# Antibody replacements against a bacterial phosphatidylinositol kinase

The binder covered a patch made of a short helix, neighbouring strands and several loops, where charged side chains lay among small and nonpolar ones. This surface belongs to a phosphatidylinositol kinase from a Verrucomicrobiales bacterium, and the sequence may represent just one domain.

Target: MRSGIVRVRGIRAGRIEETPEGFRFRYDADYLARERAVAVSLTLPLRSEPFESPHLFAFFEGLLSEGSLRSMQSRQYKIDEDDSFGFLIRTTSADVIGNVTVEPEEEGA

The binder was an antibody Fv, with heavy (HC) and light (LC) variable domains.

Starting design: VH: EVQLVQSGAEVKKPGASVKVSCKASGYTSTRALVSWVRQAPGQRLEWMGYILVKYNLIKYNEKFTGRVTITRDTSASTAYMELSSLRSEDTAVYYCARPGTRDDPYGHRAFKYWGQGTLVTVSS VL: DIQMTQSPSSLSASVGDRVTITCRASQDIYKELNWYQQKPGKAPKLLLYYASYLQSGVPSRFSGSGSGTDYTLTISSLQPEDFATYFCQQSYNEERTFGGGTKVEIK

The predicted pose of the binder on its target:
């Protein structure tokens, strides 16, 4: 299953991953320990328990391109246009509005 | 500038337990993640686990499952590591360590602050 | 569990020599690698983090590089106070793992 590292203002905050049931987001313990940690969004508040959803979380979906730009990215990166998670990990690694980025991660052992 | 001060050296017999303390001073207004690491003579450092009390989050190295208990007394800014059923191979220096928590986006996962170490000697 | 392999296990060098120590991870750790110095009877001291970032107060003769699975620590001009053991540590996973160490002895 695919996963991505989520950064807030350049700081590694947690992991977003595909699951058989949908998607999971979890904050890293090291991030939660930071004195001035900032939540990824109002709907993903700081907590130690994972967030689970059958659909990609609205905040992350909101980072993605739409229309002709999405079609161009689909061709450029060879991503199916309805593969929102693929776009997330391949097209949001640079700074975006809101200072949240996602970088692809290979599945570990 | 956090300073971590640990309890003194201990000599124990096999089968006993030891409880090492780690008190933070200086900048102590935050509930930091506290990790425990040990080093047997001439050996590599070995991570034992951590505690983050604010989120009720404790994790142990599986190697020590059932023998290590990590706790924290937030009123005294003190963390504890207790190791039970001691064996001679548990002879080591035990360290508490914590990452930096401010303004360091690339270093917050490295152990910036270390206690002075507590020698635990297990001998029959 | 991410295994860290460090080499050499020991070396002897003269003051002024260039020293290179290597560390290899069993998988990609995305530069989440830290270096520590430990002198006899003392706690480890953080030297470098995120492969190449120099911790405050550490002399500029220390430098680090690497990506993926292969990382190096370099001391450009060895000084008498650099007699110590050096450890790498991956911090990619919560379960930190350390290299076996490199003991640097000064002739």
């Amino acid at each position: 299953m695919r996963s991505g590292i989520v950064r807030v203002r350049g700081i590694r905050a947690g992991r977003i991953e595909e699951t058989p049931e949908g998607f999971r987001f979890r904050y890293d313990a090291d991030y939660l320990a930071r004195e001035r940690a900032v939540a990824v969004s109002l709907t993903l508040p700081l907590r130690s328990e994972p967030f689970e959803s059958p659909h990609l979380f609205a905040f992350f979906e909101g980072l993605l391109s739409e229309g002709s730009l999405r079609s161009m990215q689909s061709r450029q990166y060879k991503i199916d246009e309805d593969d929102s998670f693929g776009f997330l990990i391949r097209t949001t690694s640079a700074d975006v509005i809101g200072n949240v980025t996602v970088e692809p991660e290979e599945e570990g052992a | 500038e956090v300073q971590l001060v640990q309890s003194g050296a201990e000599v124990k017999k096999p089968g006993a337990s030891v409880k090492v303390s780690c008190k933070a001073s200086g900048y102590t207004s935050t509930r930091a993640l506290v990790s425990w690491v040990r080093q047997a003579p001439g050996q590599r450092l070995e991570w034992m686990g951590y505690i983050l009390v604010k989120y009720n989050l404790i994790k142990y190295n599986e190697k020590f499952t059932g023998r290590v208990t990590i706790t924290r007394d937030t009123s005294a800014s003190t963390a504890y590591m207790e190791l039970s059923s001691l064996r001679s191979e548990d002879t080591a220096v035990y360290y508490c360590a914590r990452p930096g928590t401010r303004d360091d986006p690339y270093g917050h996962r490295a152990f910036k602050y270390w206690g002075q170490g507590t020698l635990v000697t297990v001998s029959s | 569990d991410i295994q860290m392999t460090q080499s050499p296990s020991s070396l002897s060098a003269s003051v002024g020599d260039r020293v290179t120590i290597t560390c290899r991870a069993s998988q990609d750790i995305y530069k989440e690698l830290n270096w520590y110095q430990q002198k006899p009877g003392k706690a480890p001291k953080l030297l470098l983090y995120y492969a190449s970032y120099l911790q405050s107060g550490v002399p500029s003769r220390f430098s680090g590089s690497g990506s993926g699975t292969d990382y190096t620590l370099t001391i450009s001009s060895l000084q008498p106070e650099d007699f110590a053991t050096y450890f790498c540590q991956q911090s990619y996973n919560e379960e930190r793992t350390f290299g076996g160490g490199t003991k640097v002895e000064i002739k």

All structures and changes in binding were computed, not measured. Residues are numbered sequentially along each chain, without an antibody numbering scheme. Each candidate was compared with the baseline, the best design up to that point, and only improvements were carried forward.

## 1. HC Asp104Ser

For HC Asp104Ser, the prediction was that binding held. The aspartate in CDR-H3 only grazed target Arg34, and so did the serine, suggesting that the negative charge contributed little. The starting design remained the baseline.

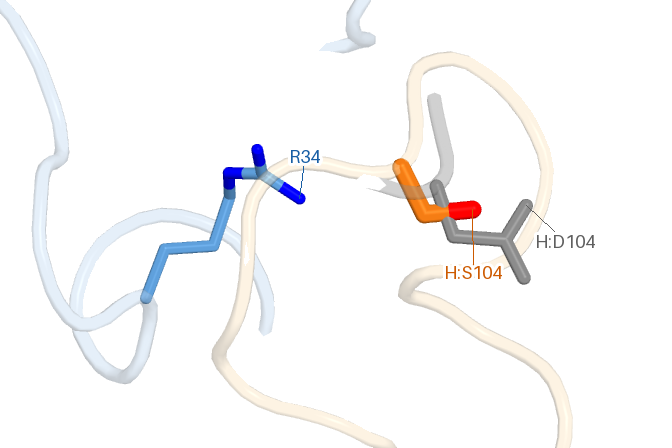
HC Asp104Ser near target Arg34, with the old side chain in gray, the new one in orange and target residues in blue. These views use one predicted model apiece and draw its polar contacts as dashes; the text counts only contacts that most of the models share.

## 2. HC Arg109Glu

The binder bearing HC Arg109Glu was predicted to stick far worse than the baseline. This CDR-H3 arginine had formed salt bridges with target Asp28 and Asp30, and lay against target Arg12 despite their like charges. With glutamate, no reliable pose emerged. Reversing the charge probably turned attraction to the aspartates into repulsion.

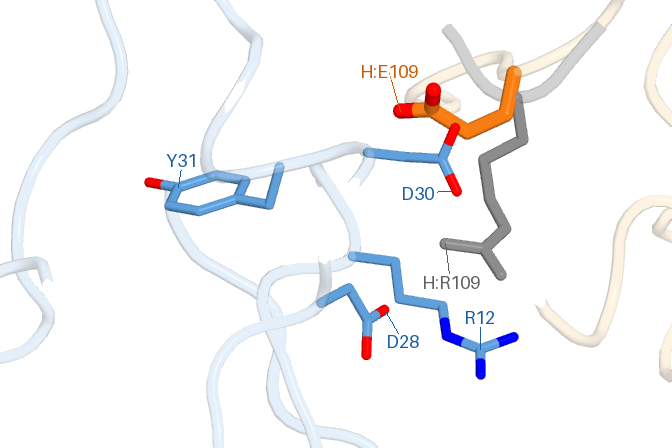
HC Arg109Glu, with the variant laid onto the earlier pose, beside target Arg12, Asp28, Asp30 and Tyr31.

## 3. HC Ser29Arg

The short version for HC Ser29Arg was no expected change in binding. Neither side chain at this CDR-H1 position made lasting contact with the target, so the added charge had no evident partner. Nearby contacts shifted without net benefit, and serine stayed.

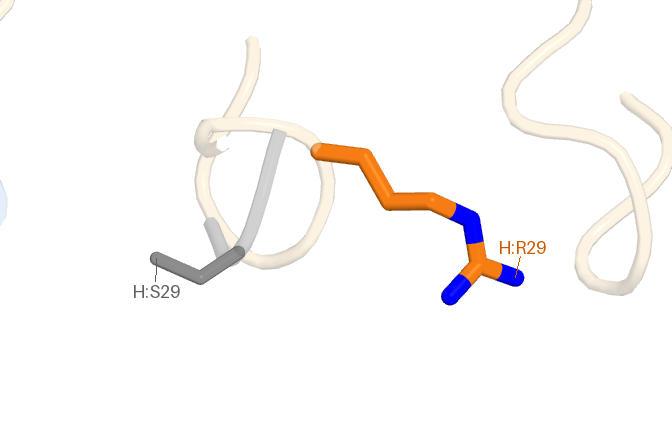
HC Ser29Arg, with the old binder laid onto the new pose and no target residue close enough to draw.

## 4. HC Tyr50Glu

Were the binder to take on HC Tyr50Glu, the predicted result would be a large loss of binding. The CDR-H2 tyrosine had rested against target Ala29 in the helix, whereas the glutamate variant could not be placed with confidence. An alanine's methyl group suits an aromatic neighbour but offers nothing to a carboxylate, which may explain the loss.

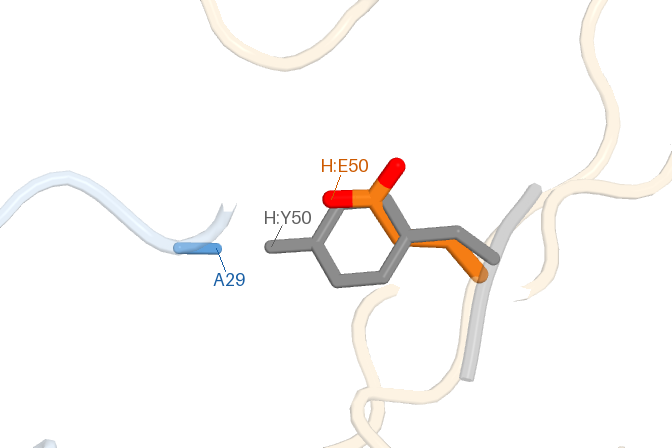
HC Tyr50Glu beside target Ala29.

## 5. LC Arg96Tyr

With LC Arg96Tyr, computed binding worsened sharply. The CDR-L3 arginine had made a salt bridge to target Asp30, and no dependable complex was found without it. Tyrosine can donate a hydrogen bond but supplies no positive charge. Asp30 thus appeared to need an arginine from each chain.

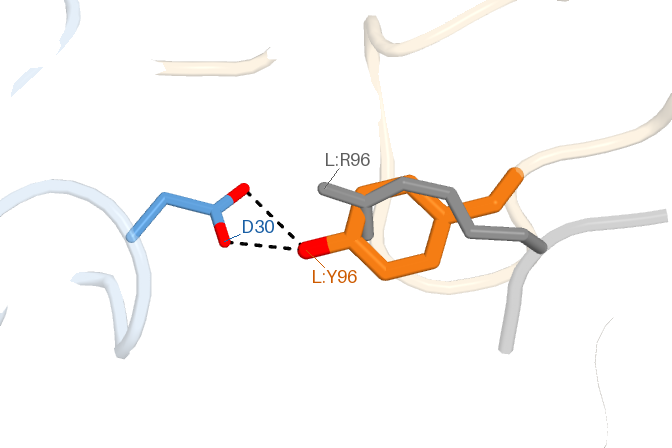
LC Arg96Tyr beside target Asp30.

## 6. HC Arg109Trp

The binder carrying HC Arg109Trp was expected to bind much more weakly than the baseline. Tryptophan offered a broad packing surface but could not reproduce the salt bridges to target Asp28 and Asp30, and the pose was again uncertain. Since a neutral replacement fared as poorly as an acidic one, losing arginine's charge and reach was the likeliest shared cause.

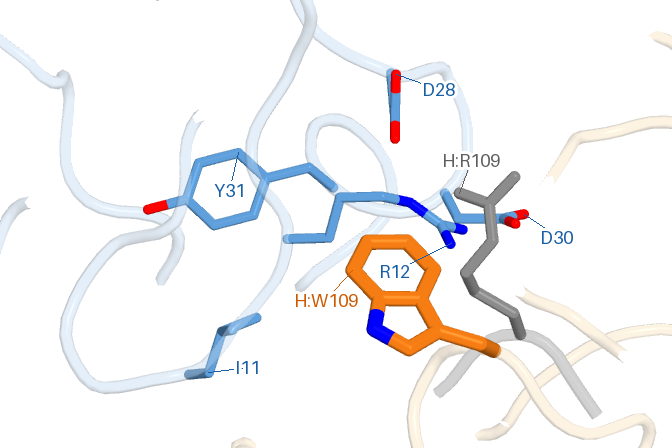
HC Arg109Trp among target Ile11, Arg12, Asp28, Asp30 and Tyr31.

## 7. HC Thr101Gln

In brief, HC Thr101Gln left predicted binding about the same. The CDR-H3 threonine had brushed target Ala33, Arg34 and Glu35, while the longer glutamine hydrogen-bonded to the backbone of Ala33. Such a bond may gain little because it replaces bonds to water. Glutamine was not kept.

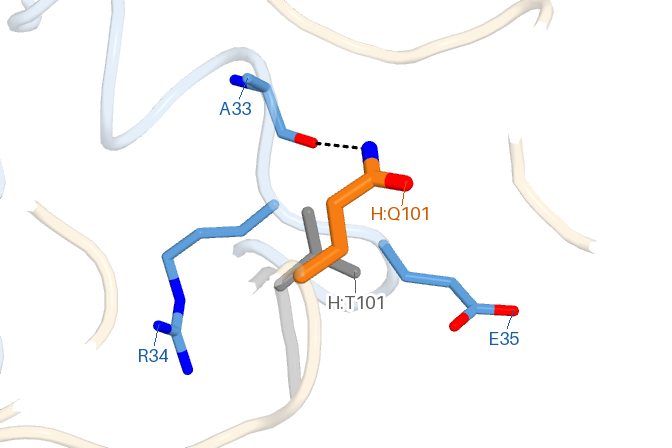
HC Thr101Gln near target Ala33, Arg34 and Glu35.

## 8. HC Leu33Val

Adopting HC Leu33Val would, by the prediction, cost a great deal of binding. The CDR-H1 leucine had packed against target Ala29 and Ala33, and valine yielded no trustworthy pose. Valine is also nonpolar, but it is shorter and branches closer to the backbone. It plausibly could not reach alanines, which project so little from their helix.

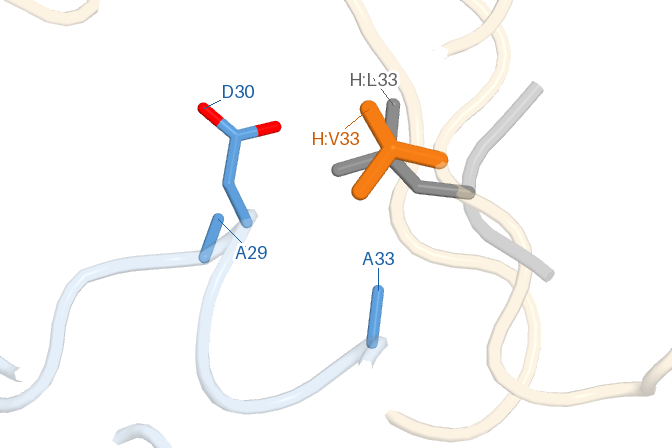
HC Leu33Val near target Ala29, Asp30 and Ala33.

## 9. LC Tyr92Asp

For LC Tyr92Asp, modelled binding worsened. The CDR-L3 tyrosine had packed against target Arg12 and Glu105 and hydrogen-bonded to Glu105, while its backbone bonded to Arg12. Aspartate kept the backbone bond and gained a salt bridge with Arg12, but lost the ring's contacts and put negative charge near Glu105. Those costs apparently outweighed the new ion pair.

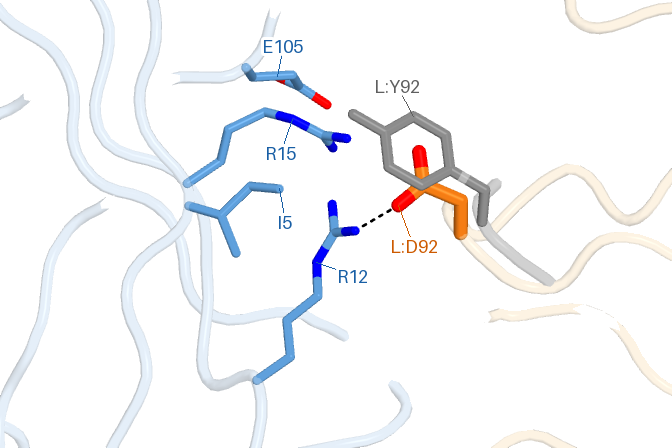
LC Tyr92Asp among target Ile5, Arg12, Arg15 and Glu105.

## 10. HC Leu57Asp

The binder bearing HC Leu57Asp was predicted to stick better than the baseline. The CDR-H2 leucine had touched target Ala29 and Ser48. Aspartate stayed against Ser48 and formed a salt bridge with target Arg26, while HC Leu52 picked up contact with Ala29. A polar side chain seemed better suited to these neighbours, and this candidate became the baseline.

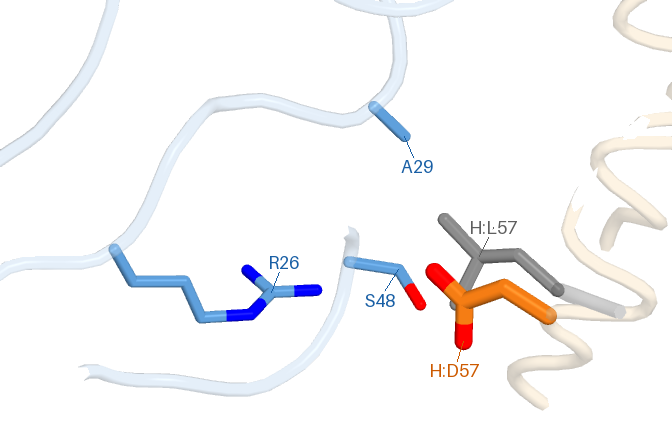
HC Leu57Asp near target Arg26, Ala29 and Ser48.

## 11. HC Asp57Thr

The short version for HC Asp57Thr was no predicted change. Threonine gave up the salt bridge with target Arg26, but still lay against target Ser48 and now hydrogen-bonded to it. The preceding gain therefore may have reflected a small polar side chain more than a particular charge. Aspartate stayed in the baseline.

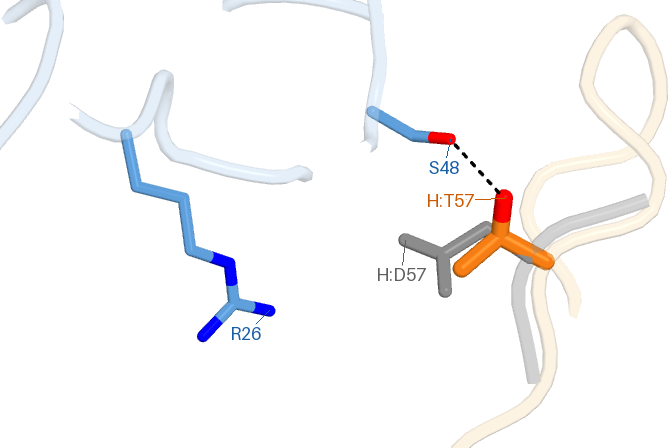
HC Asp57Thr near target Arg26 and Ser48.

## 12. HC Arg31Lys

Were the binder to take on HC Arg31Lys, no change in binding would be expected. The CDR-H1 arginine had packed against target Ala33 and Glu35. Lysine kept the Ala33 contact and hydrogen-bonded to the backbone of Glu35. Either long, basic side chain seemed adequate, and arginine was retained.

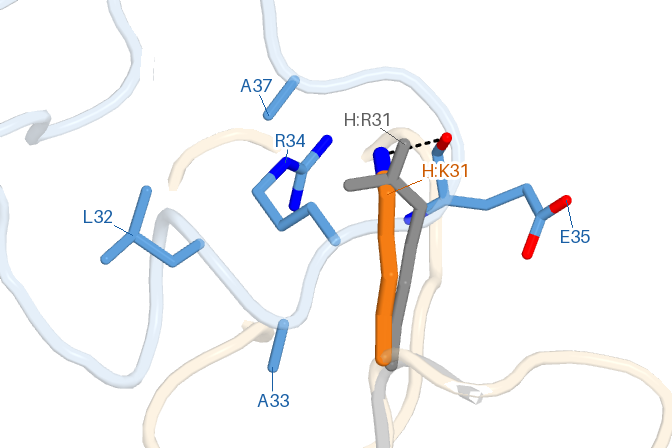
HC Arg31Lys beside target Leu32, Ala33, Arg34, Glu35 and Ala37.

## 13. HC His108Trp

With HC His108Trp, computed binding declined. The CDR-H3 histidine had lain against target Asp30 and Arg34, with a hydrogen bond to Arg34. Tryptophan extended the packing to target Ile11 and Tyr31 but lost that bond, and HC Arg109 lost its packing against target Arg12. The larger ring may have crowded a site better served by a compact, polar one.

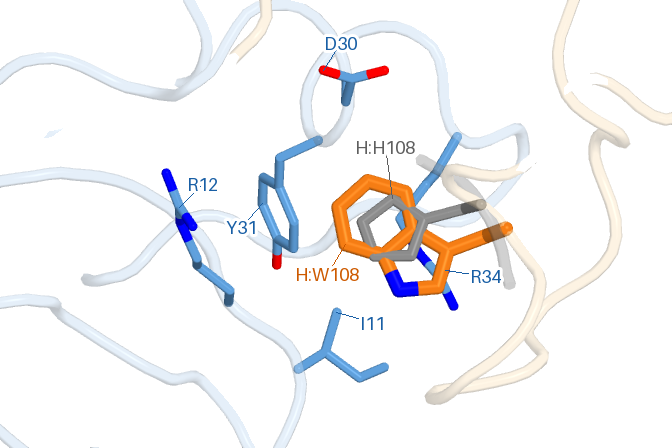
HC His108Trp among target Ile11, Arg12, Asp30, Tyr31 and Arg34.

## 14. HC Leu33Lys

The binder carrying HC Leu33Lys was predicted to bind less well than the baseline, in which the leucine packed against target Ala29 and Asp30. The pose changed, placing lysine in salt bridges with target Glu105 and Glu106 and near the like charge of target Arg15. These contacts belonged to a different arrangement and did not compensate. Taken with the valine result, this suggested that the original pose needed both leucine's reach and its nonpolar character.

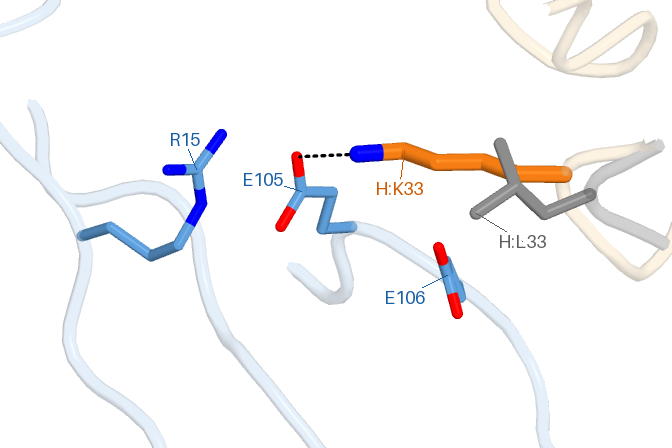
HC Leu33Lys, with the old binder laid onto the new pose, near target Arg15, Glu105 and Glu106.

## 15. LC Tyr30Leu

In brief, LC Tyr30Leu improved predicted binding. In the baseline, this CDR-L1 tyrosine only skimmed target Glu105 and Glu106, while leucine made similarly light contact with target Ile5 and Glu103. A nonpolar neighbour might suit Ile5, but such faint contacts did not explain the gain. Leucine joined HC Asp57 in the new baseline.

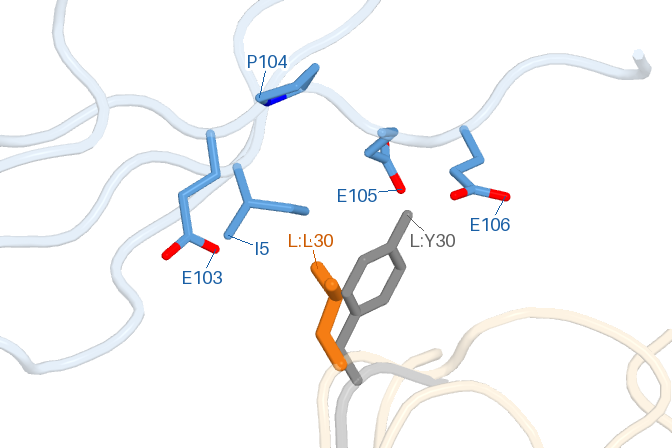
LC Tyr30Leu near target Ile5, Glu103, Pro104, Glu105 and Glu106.

## 16. LC Tyr92His

Adopting LC Tyr92His would, by the prediction, improve binding. Histidine preserved the backbone hydrogen bond to target Arg12, along with the packing and hydrogen bond to target Glu105, and added contact with target Ile5. Elsewhere, LC Asp28 settled against target Glu106, while HC Asp103 lost its salt bridge with target Arg36. Unlike the aspartate tried earlier, histidine offered a ring and a hydrogen-bond donor without negative charge, and it may have fitted more snugly than tyrosine. This candidate became the baseline.

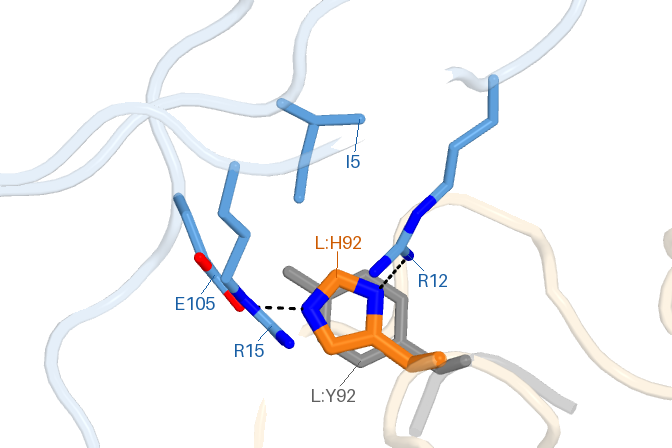
LC Tyr92His among target Ile5, Arg12, Arg15 and Glu105.

## 17. HC Asp103Glu

For HC Asp103Glu, the prediction was that binding held. In this baseline, the CDR-H3 aspartate made only glancing contact with target Arg34, and the longer glutamate did no more. The extra reach found no new partner, and aspartate stayed.

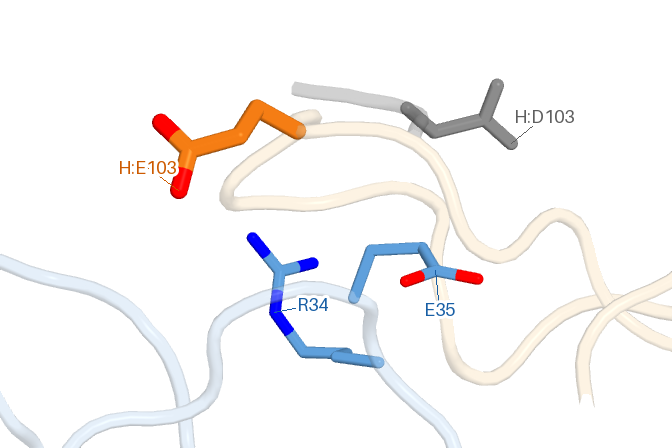
HC Asp103Glu, with the old binder laid onto the new pose, near target Arg34 and Glu35.

## The resulting design

The best design was candidate 16, carrying HC Leu57Asp + LC Tyr30Leu + LC Tyr92His. It was predicted to bind far better than the starting design, with a confidently modelled interface. In this model, LC Leu30 packed against target Ile5 and Glu103, while HC Asp57 touched target Ser48 without the earlier salt bridge to Arg26.

Final design: VH: EVQLVQSGAEVKKPGASVKVSCKASGYTSTRALVSWVRQAPGQRLEWMGYILVKYNDIKYNEKFTGRVTITRDTSASTAYMELSSLRSEDTAVYYCARPGTRDDPYGHRAFKYWGQGTLVTVSS VL: DIQMTQSPSSLSASVGDRVTITCRASQDILKELNWYQQKPGKAPKLLLYYASYLQSGVPSRFSGSGSGTDYTLTISSLQPEDFATYFCQQSHNEERTFGGGTKVEIK

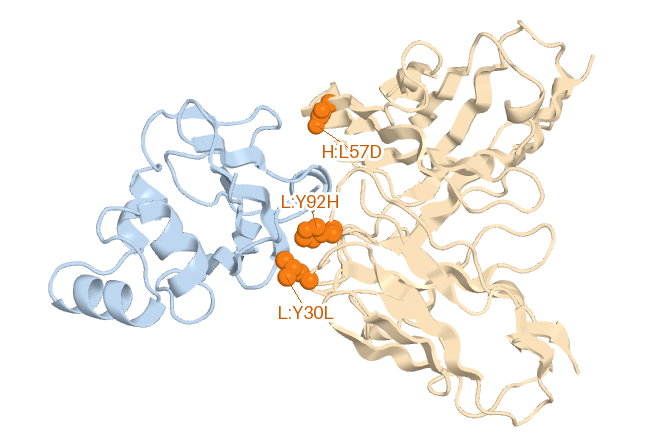
The whole final complex, with the target in pale blue, the binder in pale orange and the side chains that differ from the start as orange spheres.

## What this target wants from a binder

The predictions favored a charged anchor beside a close nonpolar fit. HC Arg109 paired with target Asp28 and Asp30, and LC Arg96 with Asp30. HC Leu33 and HC Tyr50 covered target Ala29, supported by HC Leu52 and HC Tyr55 around target Leu32, although those supporting residues were never varied.

Around this core, the predictions favored compact polar rings at HC 108 and LC 92, a small polar side chain at HC 57, and leucine over tyrosine at LC 30. HC 29, 31, 101, 103 and 104 tolerated the replacements tried, without benefit.

They argued against removing either anchoring arginine, shortening or charging HC Leu33, putting an acid at HC 50 or LC 92, and enlarging HC His108. A new salt bridge or broader packing did not improve predicted binding when it came at the expense of a well-matched existing contact.